# Binding NusB: a minibinder interface, mutation by mutation

The target is the transcription antitermination factor NusB from Nocardiopsaceae.

Target sequence: MASSRRKARIRAVEVLYEAEARDTSVAEVLERRRQQPEPPINEFTRRLAAHIDENRDRVDAVIAEYAVGWTLERMPIVDRNVLRMGVYELLWDDDIPDGVAVAEAVAVVRELSSNEAPTFVNGLLSRILEQKSSLAN

Starting binder, the first running best: MSELRKALIEFYKVAAEMNKAMLGEGFSYGVKKLAEQAPELDLELLLEAAITIFENIIEPLKDEKYKKKVSPELFEKFERVFEKVKKAAKEEE

Computed backbone of the complex, before any changes:
Amino acid sequence: MASSRRKARIRAVEVLYEAEARDTSVAEVLERRRQQPEPPINEFTRRLAAHIDENRDRVDAVIAEYAVGWTLERMPIVDRNVLRMGVYELLWDDDIPDGVAVAEAVAVVRELSSNEAPTFVNGLLSRILEQKSSLAN
Amino acid sequence: MSELRKALIEFYKVAAEMNKAMLGEGFSYGVKKLAEQAPELDLELLLEAAITIFENIIEPLKDEKYKKKVSPELFEKFERVFEKVKKAAKEEE
């Protein structure tokens, strides 16, 4: 149960990463993966990736505001897509408690990226969470 | 309040202290929010999050840089509160 939702979040980040790395749409990546034998993409993964992409511009604007000393373009592709998921879940997914959104983003980036990424993601998302009431408008 | 919920509330408070010691006040905010929400959130969700947060704290402690920022007393307290969560979770079965 817990590992299932973690794996689904990892898969969603992989979809976003692939779309960006290949310069294609999330919809195209999801369709390609639907046609592949295994592993299948579940509905949670599909909806999460699609919703993050649909909110891409405002998610990226929040990241850019809080990424002191960094631009989105300078972040590793994995790291910025984990941040997109984290920001989306914090600000625009009422079904996920805020602390869960932060903890899950940190866990995902720990698995997929460098040793320094968890500290960076935790710090940025915690600052965003602190300001949440002013940002969700 | 169930024994599991009580244990989870205690765990999150101590986990926030751990995060603060290791990374600073701003880094503890997400865990503090879980401690505040714990009386009202679903127990399965709280238990799932507690496991994630425990892992997020324990792994960096393998690095001496972070390990030295945590007193032995705080570390022992952190381990004890997580054991209480595990014991209470087994009894909920």

Every structure and every binding outcome described here is computed, not measured.

## Helix 1 beside Thr119 and Asn122

What happens with glutamine in place of Leu23? Leu23 sits on the binder's helix 1, where it only grazes Thr119 and Asn122 of the target.

Prediction: this mutant ranks far worse, and the running best stays as it was. The model cannot settle on a reliable placement for the binder, so there are no new contacts to read. A likely reason is polarity: glutamine gives up leucine's nonpolar side chain for an amide.

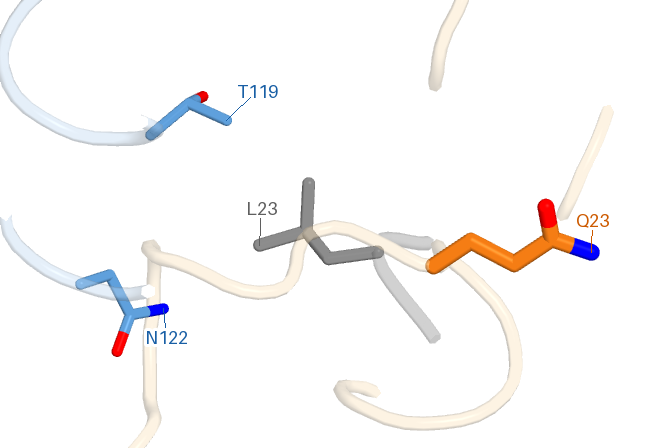
Glutamine in place of Leu23, near target residues Thr119 and Asn122, with the old side chain gray, the new one orange and the target's residues blue; the variant is laid onto the earlier design's pose. Only one of the repeated predictions is pictured each time, with dashes for its possible hydrogen bonds; some don't hold up in repeat predictions, and the text doesn't count them.

## Helices 2 and 3, and the loop between them

Can two binder positions change together, with isoleucine in place of Leu34 and glutamine in place of Asn56? Leu34, on helix 2, packs against the target's Gly99. Asn56, on helix 3, packs on Val106, and its side chain hydrogen-bonds to the backbone of Ala103 and to Arg110.

Prediction: the pair is expected to reduce affinity, so neither mutation is kept. Ile34 reaches Val100 as well as Gly99. Gln56 keeps the bond to the Ala103 backbone and packs on Val106 and Arg110, but no longer hydrogen-bonds to Arg110. Nearby, the binder's Thr52 loses its contacts with Ala103 and Glu104, and Glu59 leaves Arg110. Those losses may explain the drop, though the two mutations cannot be separated.

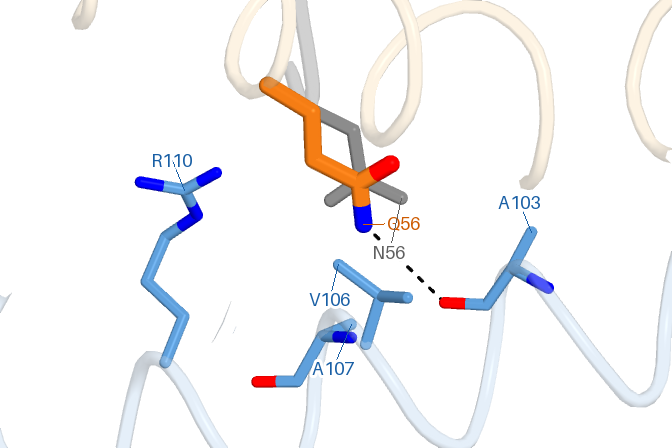
Glutamine in place of Asn56, with target residues Ala103, Val106, Ala107 and Arg110.

What do valine in place of Leu41 and glutamate in place of Ala49 do together? Leu41 lies in the loop before helix 3 and packs on the target's Pro97. Ala49, on helix 3, makes slight contact with Val100.

Prediction: a gain, and this mutant becomes the running best. Val41 still packs on Pro97. Glu49 now lies against Val100 and Glu104, although its negative charge is close to the like charge of Glu104. Asn56 adds packing on Arg110, while Thr52 loses a hydrogen bond to Glu104. The contacts do not show clearly why the pair ranks better, or which mutation matters more.

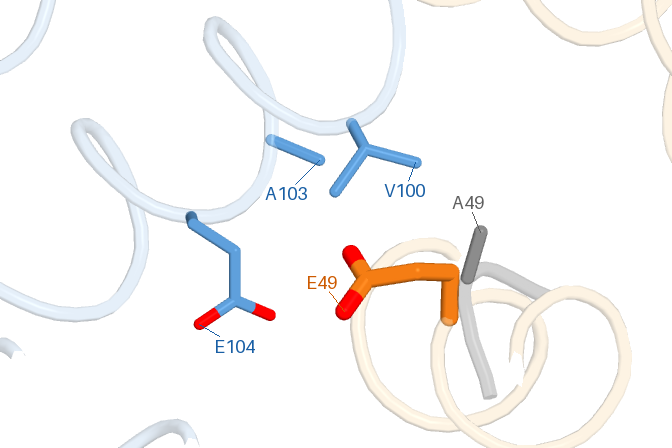
Glutamate in place of Ala49, with target residues Val100, Ala103 and Glu104.

## Helix 1 again, and the middle of helix 3

How does asparagine in place of Leu23 fare? In the running best, this helix 1 leucine just touches the target's Asn122.

Prediction: a large loss, with the running best unchanged. No dependable binding pose emerges, so the effect on individual contacts is unknown. Asparagine is shorter than leucine as well as polar, and either property could be unsuitable here.

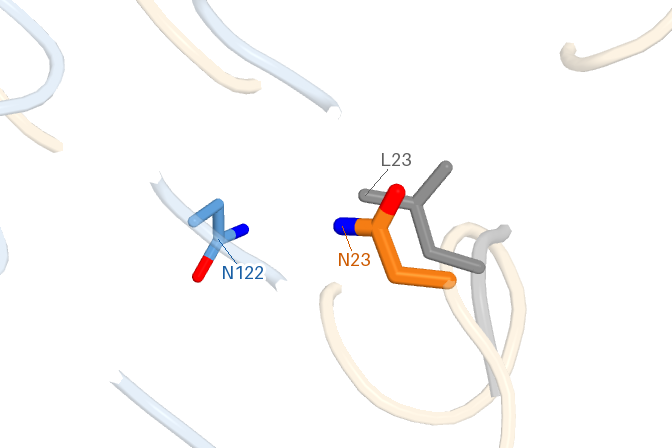
Asparagine in place of Leu23, near target residue Asn122, with the variant laid onto the earlier design's pose.

Would larger rings help, with histidine in place of Asn19 and tyrosine in place of Asn56? Asn19, on helix 1, lightly touches the target's Asn122. Asn56 packs on Val106 and Arg110 and hydrogen-bonds to Arg110.

Prediction: the modelled interaction gets weaker, and both mutations are dropped. His19 touches Asn122 as lightly as before. Tyr56 packs on the same two residues but loses the hydrogen bond to Arg110, and Thr52 no longer packs on Ala103. The added bulk at 56 seems to bring no new partner in exchange for the lost bond, but the mutations were made together and the cause stays open.

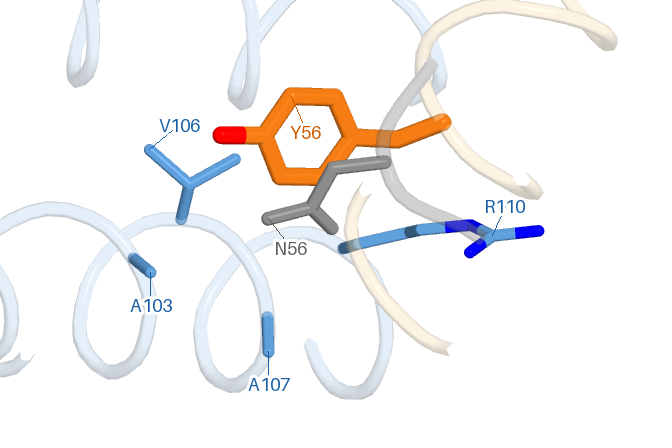
Tyrosine in place of Asn56, with target residues Ala103, Val106, Ala107 and Arg110.

What about three mutations at once: arginine in place of Lys33, phenylalanine in place of Leu34 and serine in place of Asn56? Lys33, on helix 2, packs on the target's Asp98 and Leu129, and its neighbor Leu34 packs on Gly99. Asn56 has the Val106 and Arg110 contacts just described.

Prediction: the mutant ranks far worse than the running best, which stands. The binder's position can no longer be modelled with confidence. Serine is too short to replace all of asparagine's reach, and phenylalanine is bulkier than leucine, but this result cannot assign the loss to any one mutation.

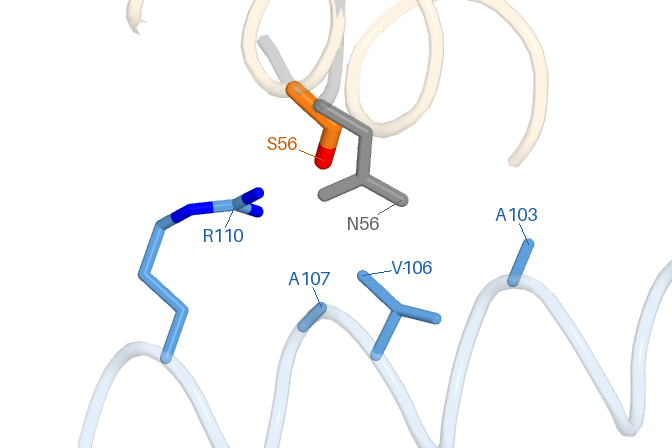
Serine in place of Asn56, near target residues Ala103, Val106, Ala107 and Arg110, with the variant laid onto the earlier design's pose.

## Helix 4, and Lys33 on helix 2

Does glutamate suit helix 4 in place of Tyr66? The tyrosine makes only slight contact with the target's Thr119.

Prediction: affinity is expected to fall sharply, and the mutation is not carried forward. The model gives no trustworthy placement. Glutamate replaces an aromatic ring with a negative charge, which may cost more than so light a contact suggests.

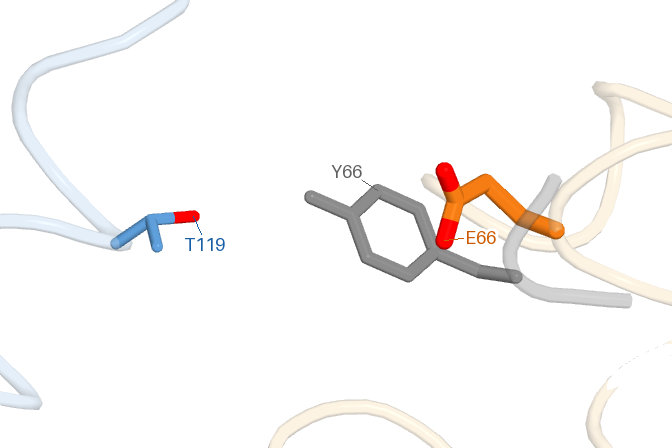
Glutamate in place of Tyr66, near target residue Thr119, with the variant laid onto the earlier design's pose.

Now consider Lys33 by itself: what does threonine do in its place? The lysine packs on Asp98 and Leu129 of the target.

Prediction: a large loss, leaving the running best in place. Once more, the pose is too uncertain to read contacts from. Threonine is shorter than lysine and lacks its positive charge, so it probably cannot serve both a nonpolar leucine and a negatively charged aspartate.

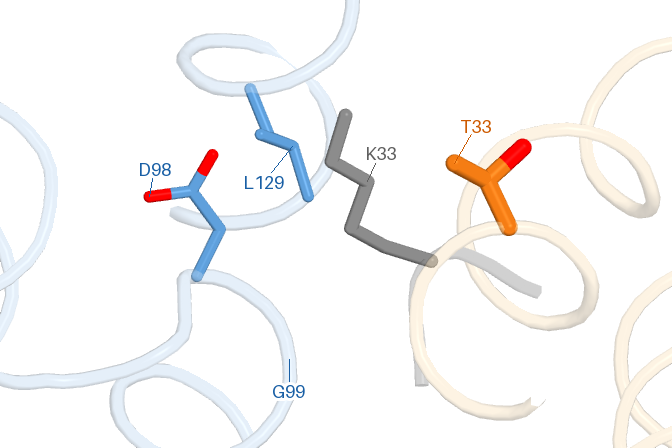
Threonine in place of Lys33, near target residues Asp98, Gly99 and Leu129, with the variant laid onto the earlier design's pose.

## Helix 1 and the Pro97 to Val100 stretch

How do tyrosine in place of Asn19 and arginine in place of Gln37 perform as a pair? Asn19 lightly touches the target's Asn122. Gln37, on helix 2, packs on Pro97, and its side chain hydrogen-bonds to the backbone of Gly99.

Prediction: this mutant ranks far worse, so the running best keeps both original residues. The complex has no well-defined modelled pose. Both new side chains are larger than the old ones, which may be hard to fit, but nothing here separates their effects.

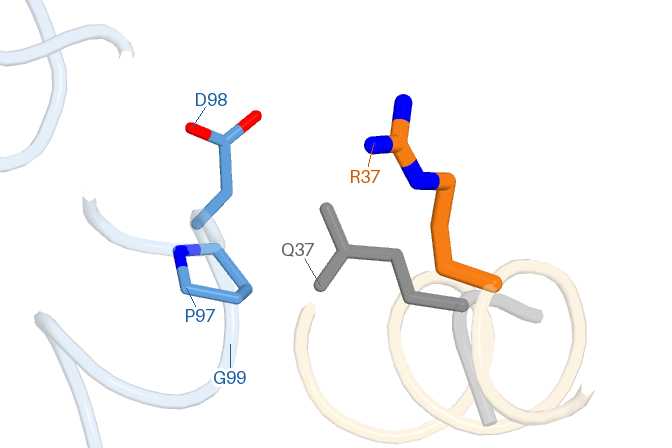
Arginine in place of Gln37, near target residues Pro97, Asp98 and Gly99, with the variant laid onto the earlier design's pose.

What if leucine alone takes the place of Asn19, which still only brushes the target's Asn122?

Prediction: the mutation is expected to enhance affinity, and the mutant becomes the running best. Leu19 touches Asn122 no more than asparagine did. The gains appear on helix 3: the side chain of Glu48 hydrogen-bonds to the backbone of Ser3 and forms a salt bridge with Arg6, and Glu49 packs on Ala103. Contacts at position 19 itself do not explain the improvement.

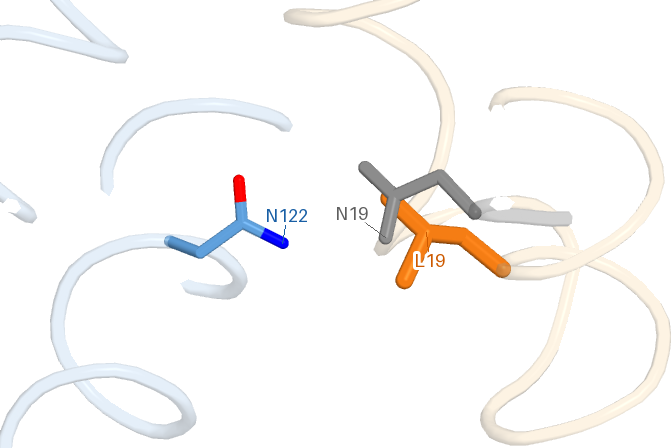
Leucine in place of Asn19, with target residue Asn122.

Can the binder take arginine in place of Lys33, aspartate in place of Leu45 and phenylalanine in place of Leu47? Lys33 packs on Asp98, Gly99 and Leu129 of the target. On helix 3, Leu45 packs on Val100, while Leu47 has no steady contact with the target.

Prediction: the triple mutant ranks worse, and the running best does not change. Arg33 keeps the lysine's contacts and adds a salt bridge with Asp98. Asp45, however, loses its hold on the target, and Phe47 finds none. A charged aspartate is a poor match for nonpolar Val100, which may contribute to the loss, though the three mutations are not tested apart.

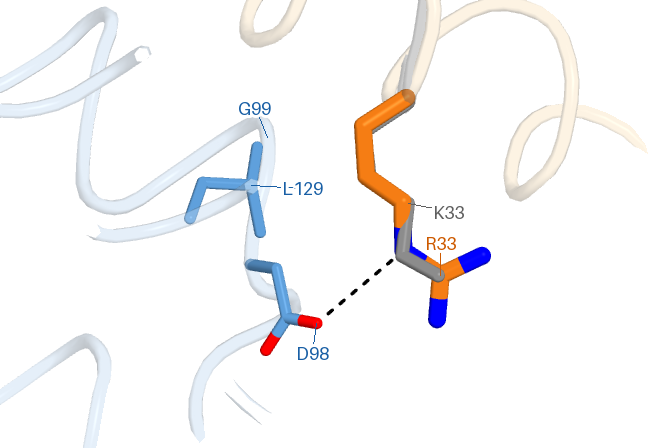
Arginine in place of Lys33, with target residues Asp98, Gly99 and Leu129.

## The Thr119 surface and its neighbors

What does phenylalanine do in place of Leu23? In the running best, this leucine packs on the target's Thr119.

Prediction: a gain, making this mutant the running best. Phe23 also packs on Thr119. Elsewhere, Val41 adds packing on Val100 and Glu55 forms a salt bridge with Arg110, while the binder's Ile57 loses its packing on Val106 and Asn122. Phenylalanine stays nonpolar and offers a larger surface than leucine, which may suit this spot.

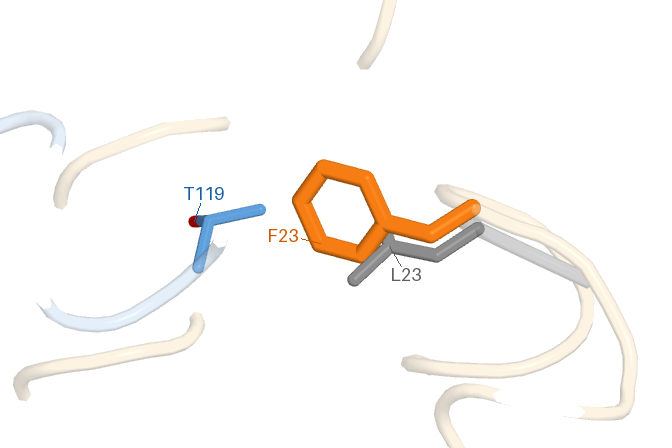
Phenylalanine in place of Leu23, with target residue Thr119.

How does a three-part mutant rank with glutamate in place of Gln37, methionine in place of Asn56 and threonine in place of Pro60? Gln37 packs on Pro97, and its side chain hydrogen-bonds to the backbone of Asp98 and Gly99. Asn56 hydrogen-bonds to Arg110. Pro60, also on helix 3, barely reaches Thr119.

Prediction: the modelled interaction gets stronger, and all three mutations enter the running best. Glu37 keeps the old contacts, despite sitting near the like charge of Asp98. Met56 trades the Arg110 bond for packing on Pro118, Thr119 and Asn122. Thr60 touches Thr119 as lightly as proline did. Thr52 gains packing on Val106 and Glu59 on Asn115, but Phe27 leaves Thr119 and Thr52 loses a hydrogen bond to Arg6. Methionine's long, nonpolar side chain could account for the new packing, but the gain belongs to the set.

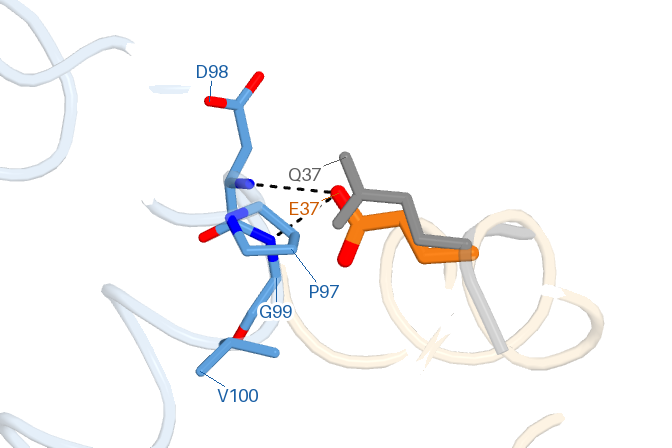
Glutamate in place of Gln37, with target residues Pro97, Asp98, Gly99 and Val100.

## Helix 4 and the Asn115 loop

Does serine in place of Lys68 matter? This helix 4 lysine has no steady contact with the target.

Prediction: no clear change in affinity, so the running best is retained. Ser68 has no steady contact either, which fits a position that contributes little directly to the interface.

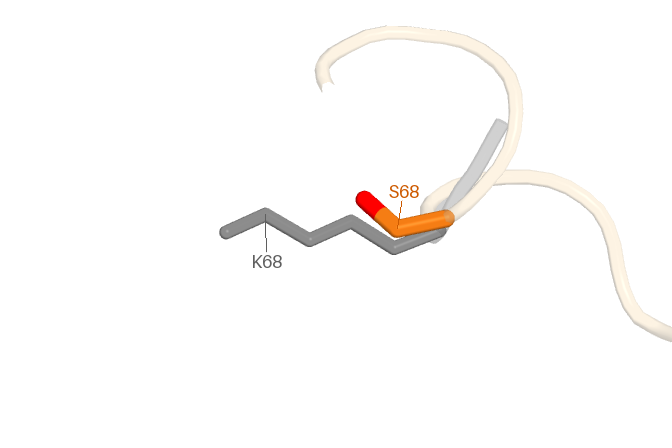
Serine in place of Lys68, where no target residue is close enough to be drawn.

What if asparagine takes the place of Glu59? At this helix 3 position, the glutamate packs on the target's Asn115 and hydrogen-bonds to it.

Prediction: the mutant ranks about level with the running best and does not replace it. The side chain of Asn59 hydrogen-bonds to the backbone of Asn115 instead, while Glu55 loses its packing on Arg110. Both side chains are polar and can hydrogen-bond, which may be why the swap is tolerated.

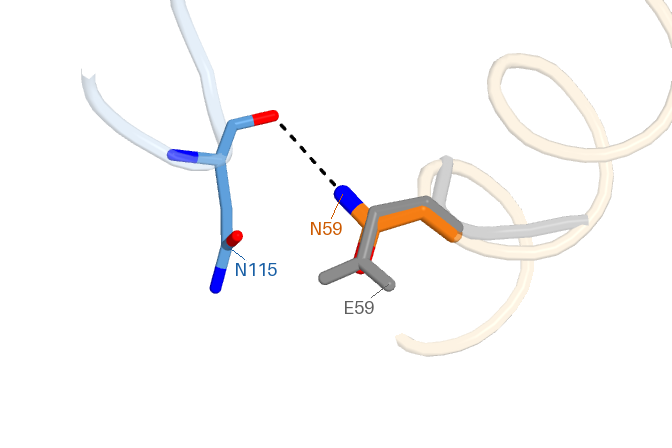
Asparagine in place of Glu59, with target residue Asn115.

## From Ser126 to the target's N-terminus

Is there a difference with asparagine in place of Tyr29? The tyrosine, on helix 2, packs on Ser126 and Glu130 of the target and hydrogen-bonds to Glu130.

Prediction: affinity is expected to stay much the same, and the running best keeps its tyrosine. Asn29 gives up Glu130 but packs on Ser126, with its side chain hydrogen-bonding to that residue's backbone. Glu55 also loses packing on Arg110. The new polar contact may offset the loss of the larger aromatic side chain.

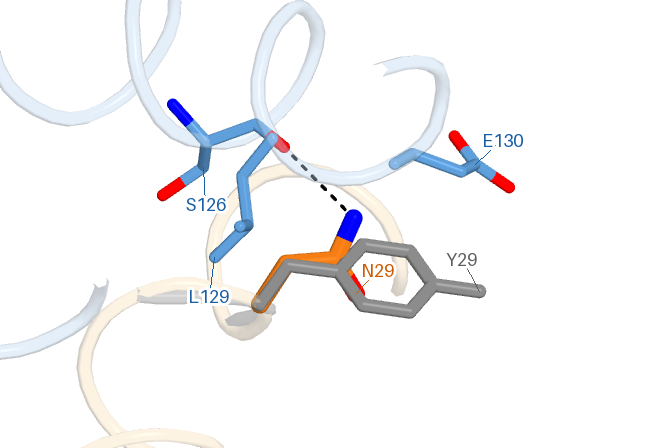
Asparagine in place of Tyr29, with target residues Ser126, Leu129 and Glu130.

And leucine in place of Glu48? This helix 3 glutamate packs on the target's Ser3, hydrogen-bonds to its side chain and backbone, and forms a salt bridge with Arg6. It also lies near the like charge of Glu104.

Prediction: neither a clear gain nor a clear loss, so the mutation is not adopted. Leu48 packs on Ala2, as Leu45 now does too, and the polar contacts with Ser3 and Arg6 disappear. Nonpolar packing may compensate for the lost salt bridge and hydrogen bonds.

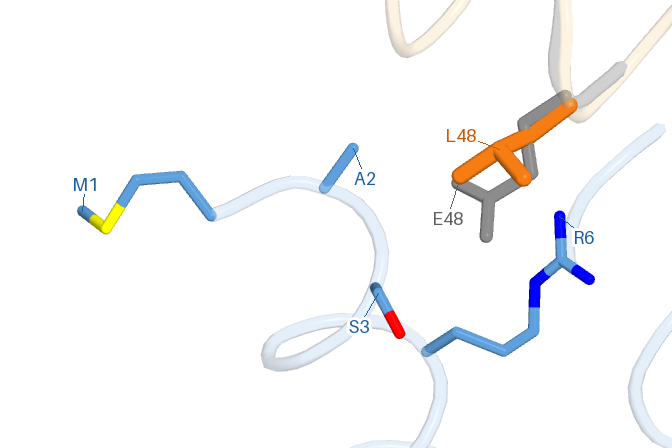
Leucine in place of Glu48, with target residues Met1, Ala2, Ser3 and Arg6.

## Thr119 across to Arg127

Does isoleucine improve on Thr60, which only skims the target's Thr119 from helix 3?

Prediction: the ranking barely moves, and the running best remains. Ile60 packs on Thr119 more firmly, and Phe27 joins it there. Against that, Met56 leaves Thr119, Tyr29 loses its hydrogen bond to Glu130 and Glu55 its packing on Arg110. The larger nonpolar side chain makes more local contact, but the losses elsewhere may cancel the benefit.

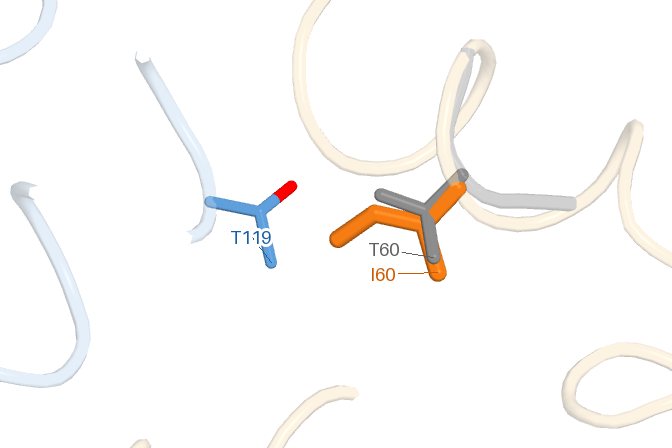
Isoleucine in place of Thr60, with target residue Thr119.

Finally for this face, what do aspartate in place of Phe27, alanine in place of Gly30 and alanine in place of Glu49 do together? On helix 2, Phe27 packs on Gly123 and its backbone hydrogen-bonds to Asn122; the backbone of Gly30 hydrogen-bonds to Ser126. Glu49, on helix 3, forms a salt bridge with Arg6 and packs on Ala103 and Glu104, near the latter's like charge.

Prediction: the triple mutant ranks about the same, and the running best is kept. Asp27 retains the old contacts and adds a salt bridge with Arg127. Ala30 keeps its backbone bond and packs on Val102 and Ser126. Ala49 barely touches Ala103. Tyr29 gains Leu129 but loses its bond to Glu130, Leu45 leaves Val100, and Glu48 loses a hydrogen bond to Ser3. Gains and losses may balance, but the individual effects remain hidden.

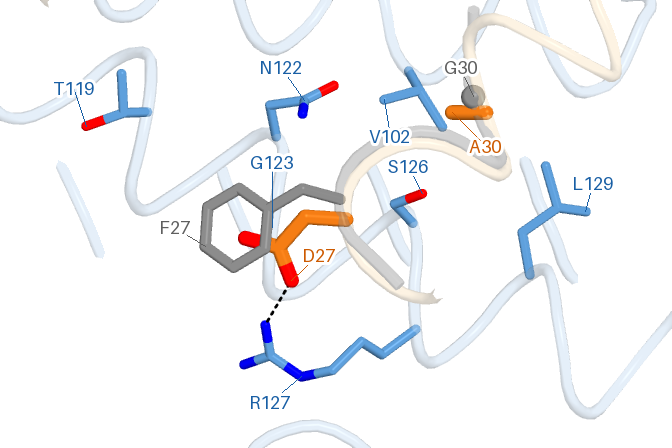
Aspartate in place of Phe27 and alanine in place of Gly30, with target residues Val102, Thr119, Asn122, Gly123, Ser126, Arg127 and Leu129.

## The overall best design

The overall best is the mutant that brought in Glu37, Met56 and Thr60, on top of Val41, Glu49, Leu19 and Phe23. It is predicted to bind far better than the starting design, and its interface is modelled with confidence.

Final binder sequence: MSELRKALIEFYKVAAEMLKAMFGEGFSYGVKKLAEEAPEVDLELLLEEAITIFEMIIETLKDEKYKKKVSPELFEKFERVFEKVKKAAKEEE

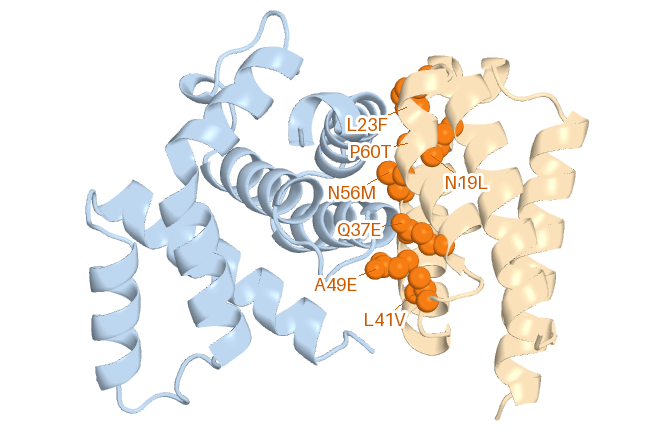
The whole final complex, with the target pale blue, the binder pale orange, and the side chains that differ from the start shown as orange spheres.

## What this target wants from a binder

Beside the target's Thr119, the predictions favor a nonpolar side chain at binder position 23: phenylalanine ranks above leucine, while glutamine and asparagine rank far below it. Leucine also ranks better than asparagine at position 19, for reasons the contacts leave unclear. Tyr66 is best kept away from glutamate, even though it touches the target lightly.

Near Asp98 and Leu129, the predictions favor lysine at position 33. Threonine is a large predicted loss, and arginine appears only in combinations that rank worse. Along Pro97 to Val100, the best design uses nonpolar Leu34, Val41 and Leu45, plus Glu37, whose side chain hydrogen-bonds to the target's backbone. Aspartate at 45 is a doubtful choice, though it was tested only in company.

At position 56, methionine belongs to a winning set and packs on Pro118, Thr119 and Asn122, whereas glutamine, tyrosine and serine all appear in losing sets. None of these was tested alone, so methionine is a lead rather than a rule.

Acidic Glu48, Glu49 and Glu55 can pair with Arg6 and Arg110, but the predictions do not make every such contact essential: leucine at 48 ranks about the same, as does a set containing alanine at 49. Positions 29, 59, 60 and 68 also tolerate the single changes tried. The safest reading is to protect positions 23 and 33 first, fill the nonpolar patches, and not expect every added contact to improve predicted affinity.